Ranking antibody variants against a DUF3850 domain-containing protein

Target, a DUF3850 domain-containing protein: MEHFLKIQPQYFEEVRNGNKSFEIRKNDRDFKVGDTLYLQEYNPLAQEYTGEVVKREITYITNYAQQENYIVMAIV

Starting antibody Fv, with the heavy chain (HC) and light chain (LC) each numbered sequentially: VH: QVQLQESGAGLVKPSETLSLTCGVAGGSVRASHWSWIRQPPGKGLEWIGEILGDIYDNYNPSLKSRVTISVDTSKSQFSLKLSSVTAADTAVYYCARVEYGDHDSHYFAYWGQGTLVTVSS VL: DIQMTQSPSILSASVGDRVTITCRASQSIKLYVAWYQQKPGKAPTLVIYDTNKLHSGVPSRFSGTESGTEFTLTISSLQPDDFATYYCQQHSNSPYTFGQGTKLEIK

Co-folded model of the target and the binder:
Amino acid sequence: MEHFLKIQPQYFEEVRNGNKSFEIRKNDRDFKVGDTLYLQEYNPLAQEYTGEVVKREITYITNYAQQENYIVMAIV
Amino acid sequence: QVQLQESGAGLVKPSETLSLTCGVAGGSVRASHWSWIRQPPGKGLEWIGEILGDIYDNYNPSLKSRVTISVDTSKSQFSLKLSSVTAADTAVYYCARVEYGDHDSHYFAYWGQGTLVTVSS
Amino acid sequence: DIQMTQSPSILSASVGDRVTITCRASQSIKLYVAWYQQKPGKAPTLVIYDTNKLHSGVPSRFSGTESGTEFTLTISSLQPDDFATYYCQQHSNSPYTFGQGTKLEIK
């Protein structure tokens, strides 16, 4: 399954450079291990996509110690 | 506002390749998700496929062996190639921007004007 | 593939009428239905997305509803500009599929 998600520029940079290997999201899309994330850099002030995208795969999911409906996804 | 315009040859011989481009104005071709949709004369609409930058594409299974969609950021264009055409490929071809629904679902708010491609010997 | 079946194929009505067009999905698609209007020689134009959300600039006489796998476009008081062909589209799963269309004609 492919998911197309907005990500703010400061977090996009950390995912792209490999420092941030996870996403914490509300599970509003029924994310599963093996799903693909297309993280589209999005400037909320300009309300525009920048055109930068990074592709990641979900390798692990947990809701341990999260608020209801929130998950932590390991991504590569 | 995003504006889209199809261009290409309006007549293609059977067994040859149909080739169209969509010019994008009022937005970045790299920043958005694009699609091709066709409509045979007097008939309904058929989704051909979609592309996001150079990182993701997806094609209608009925066409995927014959179709390629590409993006050219330097020319602000994306394109359609459909190989081995027959009379069944005669249609008005539209380019469109993909809009996301509440989830990972795709609908189309911005369309080009459409261009008729006739497959005839 | 998810099949979308529209009815009726042709609908004759008068200005001022309330009209409904129905589209049935072959399987569950939640609320991921769009409706398009198309006039002869023109590209389709978006009317409704996500079953019941009006696209910007669309008159409030247009509305959408669902019950299970059946989706309905309603025009509460038909205007001359509304005579066109209407298509539903499921936007839940690839390949994204359209109904075969409903031609709304003047009676």
């Amino acid at each position: 399954m492919e998911h197309f998600l907005k990500i703010q520029p400061q977090y996009f940079e950390e995912v792209r450079n490999g420092n941030k290997s996870f996403e914490i999201r509300k599970n509003d899309r029924d994310f599963k291990v093996g799903d693909t994330l297309y993280l589209q850099e999005y400037n909320p002030l300009a309300q525009e996509y920048t055109g930068e995208v990074v592709k990641r795969e979900i390798t692990y999911i947990t809701n341990y110690a999260q608020q209801e409906n929130y998950i932590v996804m390991a991504i590569v | 506002q995003v504006q889209l315009q199809e261009s290409g040859a309006g007549l293609v011989k059977p067994s040859e390749t149909l080739s169209l481009t969509c010019g994008v104005a009022g937005g970045s071709v790299r920043a958005s998700h694009w699609s091709w949709i066709r409509q045979p004369p007097g008939k309904g609409l058929e989704w051909i496929g979609e592309i996001l930058g150079d990182i993701y594409d997806n094609y209608n299974p009925s066409l995927k062996s014959r179709v390629t969609i590409s993006v050219d950021t330097s020319k602000s264009q994306f394109s359609l190639k459909l190989s081995s055409v027959t009379a069944a490929d005669t249609a008005v071809y539209y380019c469109a921007r993909v809009e996301y629904g509440d989830h990972d679902s795709h609908y189309f708010a911005y369309w080009g004007q459409g261009t008729l491609v006739t497959v005839s010997s | 593939d998810i099949q979308m079946t529209q009815s009726p194929s042709i609908l004759s009505a008068s200005v001022g009428d309330r009209v409904t067009i129905t589209c049935r999905a072959s399987q569950s698609i939640k609320l991921y239905v769009a409706w398009y209007q198309q006039k002869p020689g023109k590209a389709p134009t978006l009317v409704i997305y996500d079953t019941n959300k009006l696209h910007s600039g669309v008159p409030s006489r247009f509305s959408g509803t669902e019950s299970g796998t059946e989706f309905t476009l309603t025009i509460s008081s038909l205007q001359p500009d509304d005579f066109a062909t209407y298509y539903c589209q499921q936007h839940s799963n690839s390949p994204y599929t359209f109904g075969q269309g409903t031609k709304l004609e003047i009676k």

None of these antibodies has been made or assayed, so every structure and binding effect is a prediction.

What happens when HC G53A and LC P95V change two loop residues that have no steady contact with the target?

Result: The variant ranks far better and becomes the parent, the design on which further mutations are made. Neither new residue engages the target, but LC Ser94 gains a hydrogen bond to target Glu2. The benefit may come from altered loop shape, and it cannot be assigned to either mutation alone.

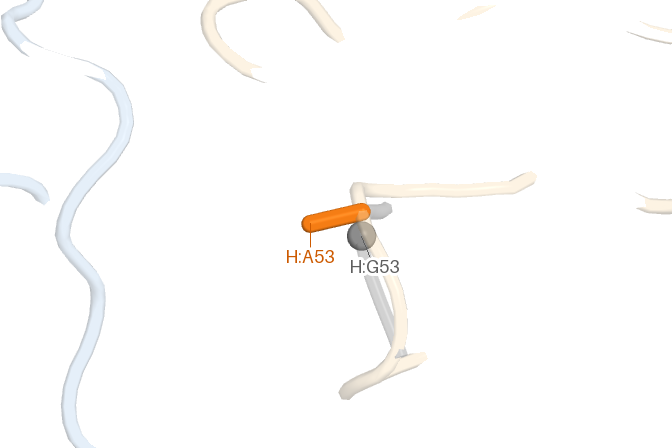
HC G53A, with the old residue in gray and the new in orange; target residues, blue in close-ups, are too distant to appear here. Here and below, any dashes link polar atoms that lie close in one sampled model; some don't hold up in repeat predictions, and the text doesn't count them.

HC Arg30 touches target Gly51 and hydrogen-bonds to its backbone, while HC Tyr56 lies against target Glu2, Phe4 and Tyr38. How do R30T and Y56A fare together?

Result: The calculation strongly disfavors the pair. Thr30 keeps the backbone bond, but Ala56 loses hold of the target and the antibody shifts. Removal of the aromatic ring is the likelier cause.

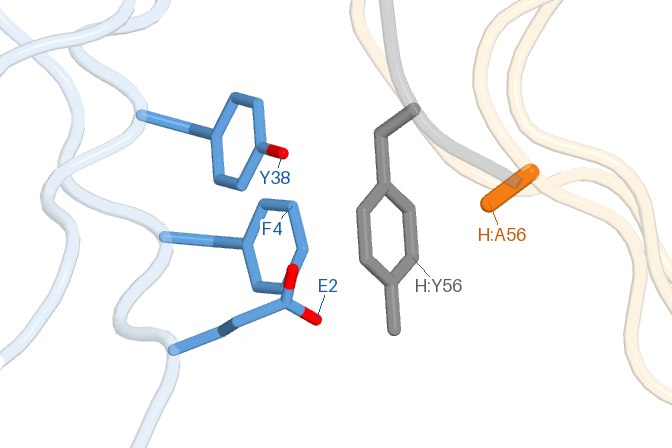
HC Y56A beside target Glu2, Phe4 and Tyr38.

HC Ala31 rests on target Tyr49, and HC Asp104 makes a hydrogen bond to target His3 and a salt bridge with Arg29. What do A31I and D104Y do?

Result: They are predicted to be tolerated, ranking about level with the parent, which is kept. Ile31 still meets Tyr49. Tyr104 contacts target Leu5, Asp28 and Arg29 and hydrogen-bonds to Asp28, while HC His103 and His106 lose their contacts. Gains and losses may roughly cancel.

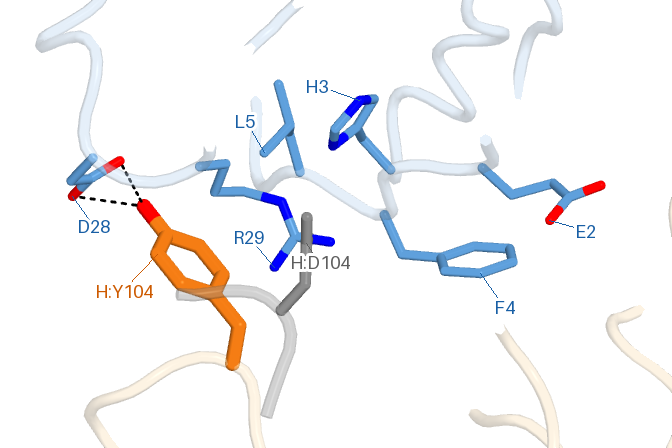
HC D104Y with target residues including His3, Leu5, Asp28 and Arg29.

What does HC Y56A do alone, removing the ring that meets target Glu2, Phe4 and Tyr38?

Result: This variant is expected to be a much weaker binder, and it cannot be placed reliably on the target. The mutation is damaging even without R30T, probably because a methyl group cannot cover the surface that tyrosine does.

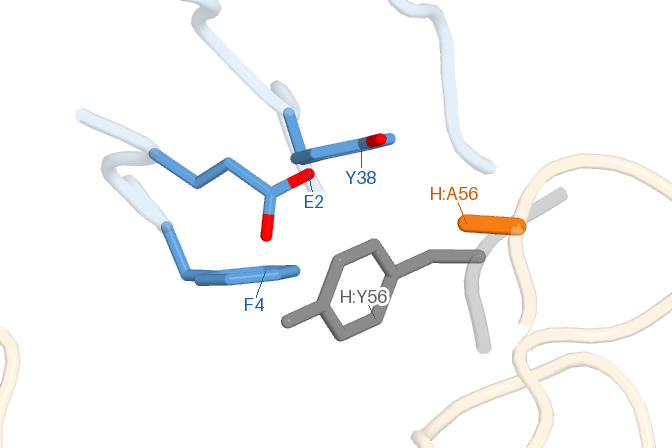
The single mutation HC Y56A, with target Glu2, Phe4 and Tyr38.

HC Tyr100 touches target Phe4, Gln40 and Tyr49 and hydrogen-bonds to Gln40. What if Y100F is combined with HC A31I, at the alanine that also touches Tyr49?

Result: The combination ranks far worse, with no dependable model of the complex. Since Ile31 is tolerated in the earlier pairing, suspicion falls on the missing tyrosine hydroxyl, although this variant does not isolate it.

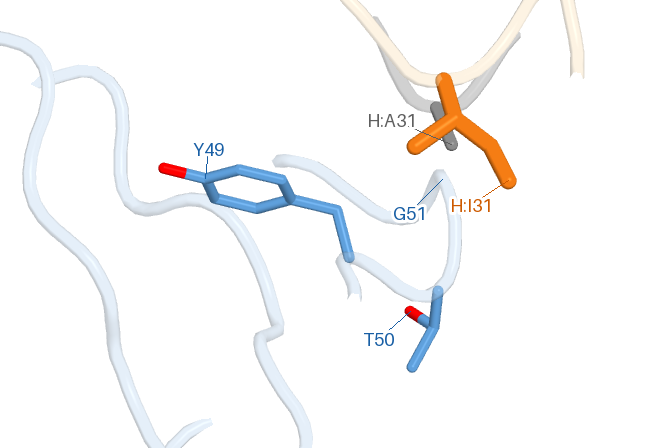
HC A31I near target Tyr49, Thr50 and Gly51.

HC His33 sits against the ring of target Phe4. How does H33L compare?

Result: It is predicted to be advantageous, and Leu33 joins the parent. The Phe4 contact persists, while HC Leu52 loses its touch on target Val53. A nonpolar leucine plausibly suits the phenyl ring better than a polar histidine, which must shed water to be buried.

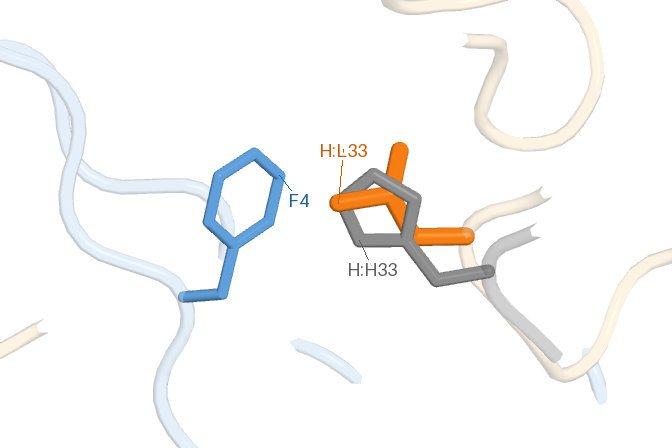
HC H33L next to target Phe4.

HC Ile55 lies across the target's strand residues Tyr38, Val53, Val54 and Lys55, and HC Tyr100 holds target Phe4 and Gln40. What follows from I55Y with Y100N?

Result: The variant is predicted to bind far worse. Tyr55 gains a backbone hydrogen bond to Tyr38 but loses Val54. Asn100 bonds to Gln40 and the Phe4 backbone, and HC Arg30 leaves target Gly51. The new polar contacts apparently do not make up for the altered packing, and either mutation could be responsible.

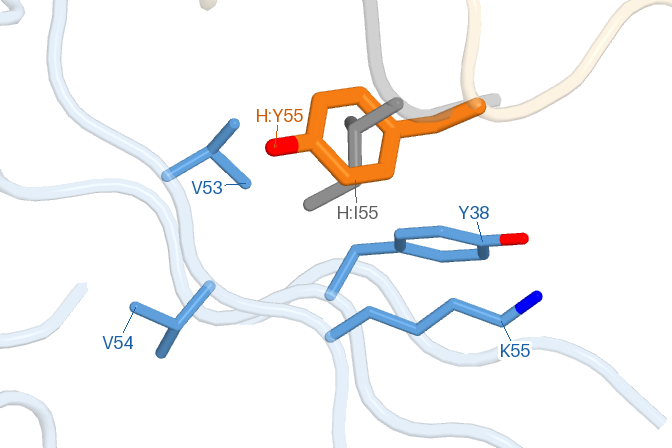
HC I55Y against target Tyr38, Val53, Val54 and Lys55.

In this parent HC Asp104 touches target Met1, hydrogen-bonds to His3 and pairs its charge with Arg29. What is the effect of D104N?

Result: The mutation is predicted to be highly damaging. Asn104 contacts only Arg29, with a hydrogen bond in place of the salt bridge, and HC Arg30 loses target Gly51. Asparagine has nearly the shape of aspartate, so a small side chain here seems to need the charge.

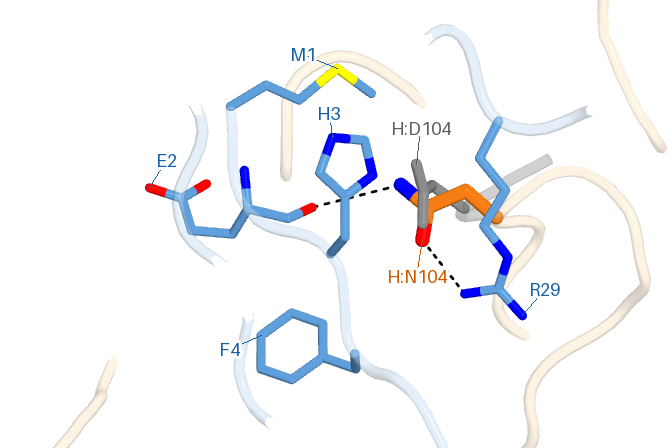
HC D104N with target Met1 through Phe4 and Arg29.

How does HC D104S fare, putting a small hydroxyl group where aspartate meets target Met1, His3 and Arg29?

Result: It ranks worse. Ser104 only grazes His3 and Arg29. Serine probably suffers from having neither the charge of aspartate nor the reach that lets tyrosine find other partners.

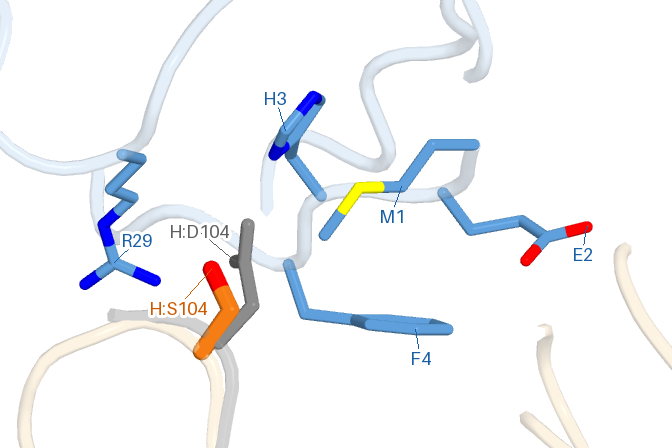
HC D104S with target Met1 through Phe4 and Arg29.

HC Arg30 bonds to the backbone of target Gly51, and HC Tyr100 touches target Phe4 while bonding to Gln40. What comes of R30S plus Y100L?

Result: A much weaker binder is expected. Ser30 preserves the backbone bond, whereas Leu100 keeps Phe4 but loses Gln40, and HC Ile55 slips off target Val54 and Lys55. This points toward position 100 without clearing R30S.

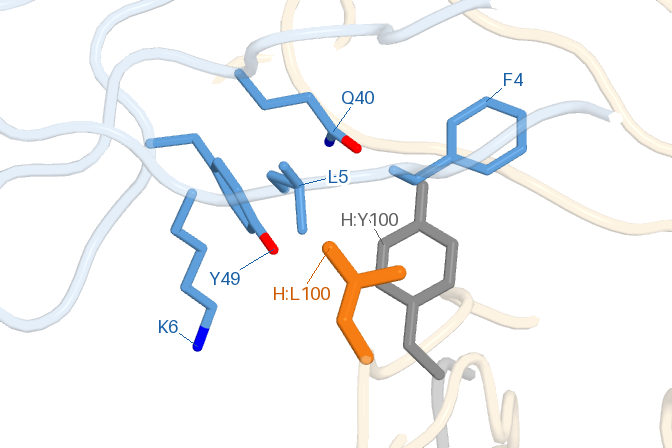
HC Y100L among target Phe4, Leu5, Lys6, Gln40 and Tyr49.

LC Ser94 hydrogen-bonds to target Glu2. What if S94Y places the hydroxyl on an aromatic ring?

Result: The change is strongly disfavored by the calculation. Tyr94 leans on target Met1 and Glu2, but the hydrogen bond is gone. The short serine likely holds its hydroxyl at a distance that tyrosine overshoots.

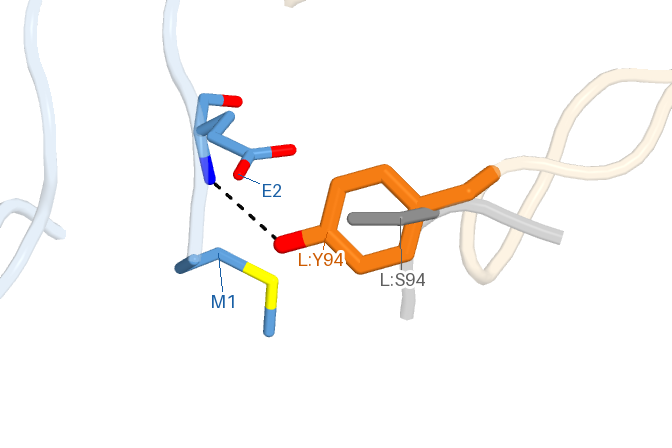
LC S94Y beside target Met1 and Glu2.

What does HC Y100W do, enlarging the ring that contacts target Phe4 and hydrogen-bonds to Gln40?

Result: Tryptophan ranks far worse. It touches target Phe4, Gln40 and Tyr49 without bonding to Gln40, and HC Asp104 loses target Met1. Extra surface appears to be a poor substitute for a well-placed hydroxyl.

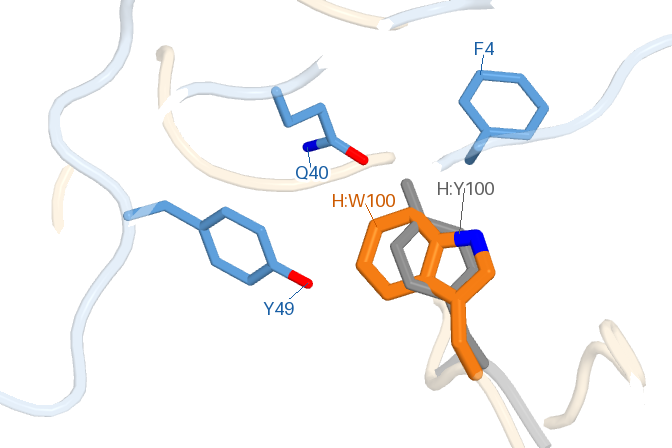
HC Y100W with target Phe4, Gln40 and Tyr49.

HC Ile55 covers target Tyr38 and Val53 through Lys55, while HC Tyr100 engages target Phe4 and Gln40. How does I55R fare with Y100N?

Result: The pair is predicted to be very damaging, and the modelled complex is too uncertain for its contacts to explain why. Burying a charge on a largely nonpolar patch could contribute, as could losing the ring at position 100.

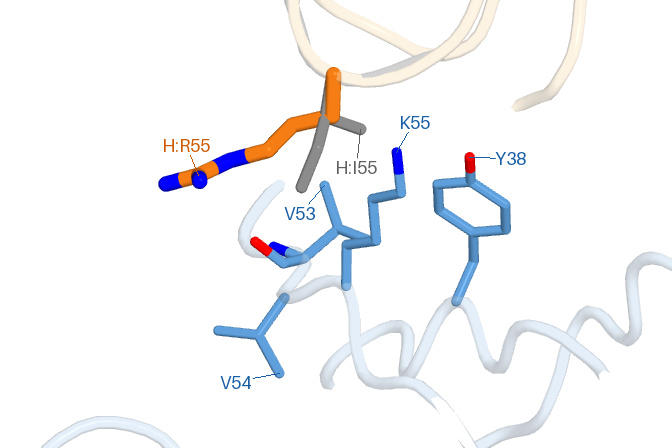
HC I55R laid onto the parent's pose, with target Tyr38, Val53, Val54 and Lys55.

HC Leu33 contacts target Phe4, and HC Ile55 spans target Tyr38 and Val53 through Lys55. What about L33V together with I55Y?

Result: This variant is predicted to bind much worse. Val33 still reaches Phe4, while Tyr55 retains only Tyr38 and Val53. A flat ring may fit these strands less well than branched isoleucine, though the shorter Val33 may share the blame.

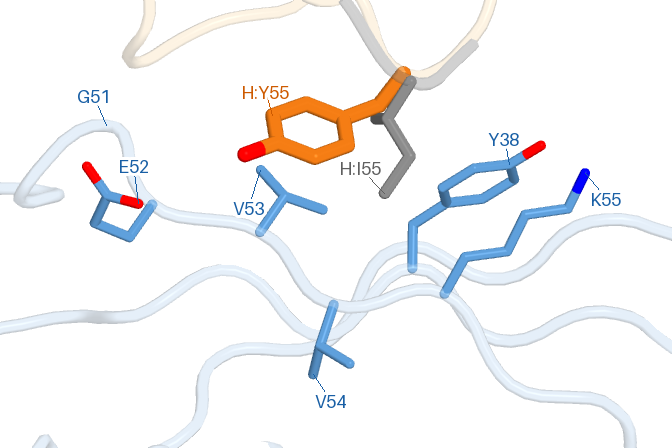
HC I55Y with target Tyr38 and Gly51 through Lys55.

HC His103 rests against the target's loop residue Asp28 and hydrogen-bonds to its backbone. How does H103T rank?

Result: It ranks far worse than the parent. Thr103 merely brushes target Asp28 and Arg29, and packing is also lost between HC Tyr100 and target Gln40 and between HC Asp104 and target His3. Threonine is probably too short to make the backbone bond.

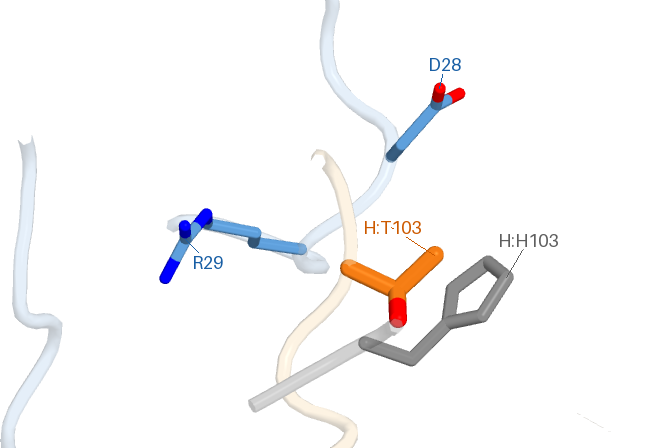
HC H103T near target Asp28 and Arg29.

HC Leu52 touches target Phe4 and Gln40, and HC Asp104 engages target Met1, His3 and Arg29. What happens with L52I and D104S?

Result: The calculation heavily disfavors them. Ile52 keeps only Phe4, Ser104 keeps only a contact with Arg29, and HC His103 loses its bond to target Asp28. D104S is already unfavorable alone, and moving the side-chain branch at position 52 may add to the cost.

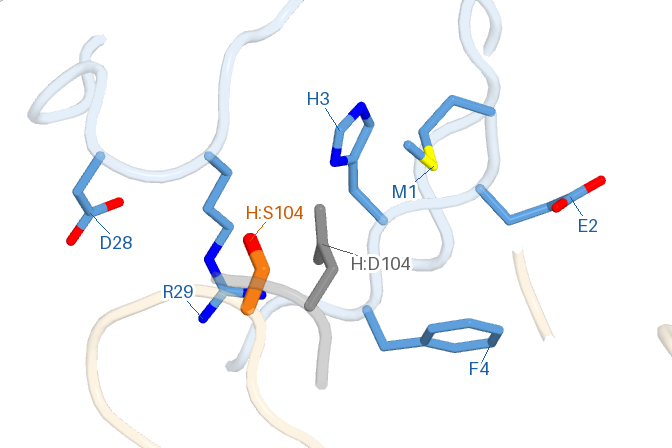
HC D104S with target Met1 through Phe4, Asp28 and Arg29.

How does HC Y100H compare, with a different polar ring replacing the tyrosine that meets target Phe4 and Gln40?

Result: The variant is expected to be a far weaker binder. His100 hydrogen-bonds to Gln40 and the Phe4 backbone and touches target Leu5 and Lys6. However, HC Leu52 loses Gln40, and HC Ile55 loses target Val54 and Lys55. The shorter ring may make its bonds at the expense of packing elsewhere.

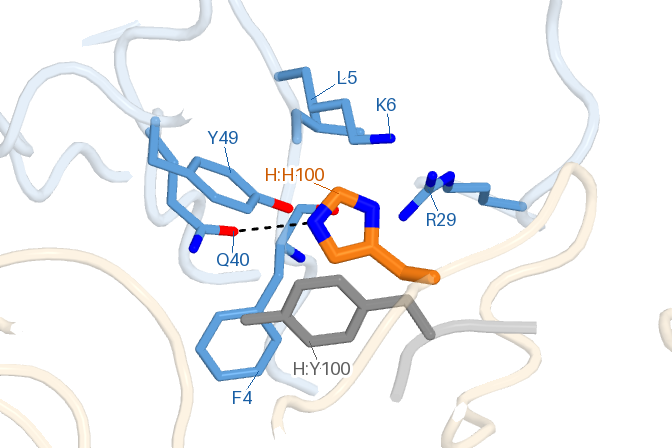
HC Y100H among target residues including Phe4, Leu5, Lys6 and Gln40.

What does HC H103K do, replacing the histidine that touches target Asp28 and bonds to its backbone?

Result: The calculation favors it, and Lys103 is carried forward. Lysine makes the same contacts, so these alone do not explain the gain. Its length presumably preserves the bond that threonine loses, and its positive charge may complement the acidic Asp28.

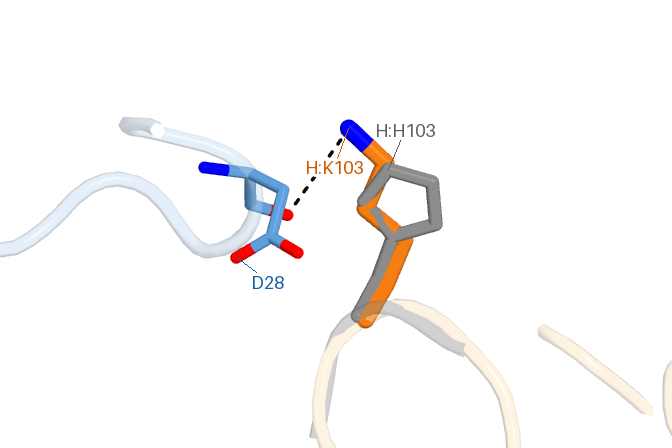
HC H103K beside target Asp28.

The best design overall carries HC H33L, G53A and H103K with LC P95V, and is predicted to bind far better than the start, with a confidently modelled interface.

Its sequence is: VH: QVQLQESGAGLVKPSETLSLTCGVAGGSVRASLWSWIRQPPGKGLEWIGEILADIYDNYNPSLKSRVTISVDTSKSQFSLKLSSVTAADTAVYYCARVEYGDKDSHYFAYWGQGTLVTVSS VL: DIQMTQSPSILSASVGDRVTITCRASQSIKLYVAWYQQKPGKAPTLVIYDTNKLHSGVPSRFSGTESGTEFTLTISSLQPDDFATYYCQQHSNSVYTFGQGTKLEIK

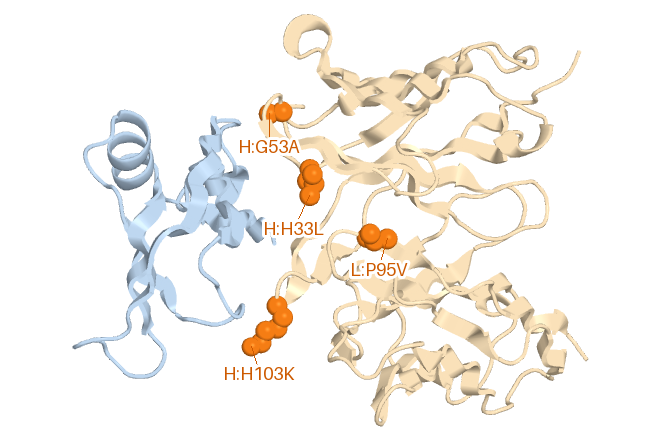
The final complex, with the target in pale blue, the antibody in pale orange and the side chains that differ from the start as orange spheres.

The predictions favor a binder that surrounds target Phe4 with aromatic and nonpolar side chains. HC Tyr56 and Tyr100 are central, supported by HC Leu33, Leu52 and His106. Position 100 appears to need both the ring of tyrosine and its hydroxyl directed at target Gln40, since every variant replacing it ranks far worse. Isoleucine is preferred at HC 55 against the target's strands, although its replacements appear only in paired mutations.

Around this core, the predictions favor polar groups of matching reach and charge: HC Asp104 for target His3 and Arg29, a long donor such as HC Lys103 for target Asp28, and the small LC Ser94 for target Glu2. That serine bond appears with HC Ala53 and LC Val95, which are favored as a pair. The changes to avoid are stripping the ring from HC 56, replacing HC Tyr100, shortening HC 103, putting a small neutral residue at HC 104 and adding bulk at LC 94.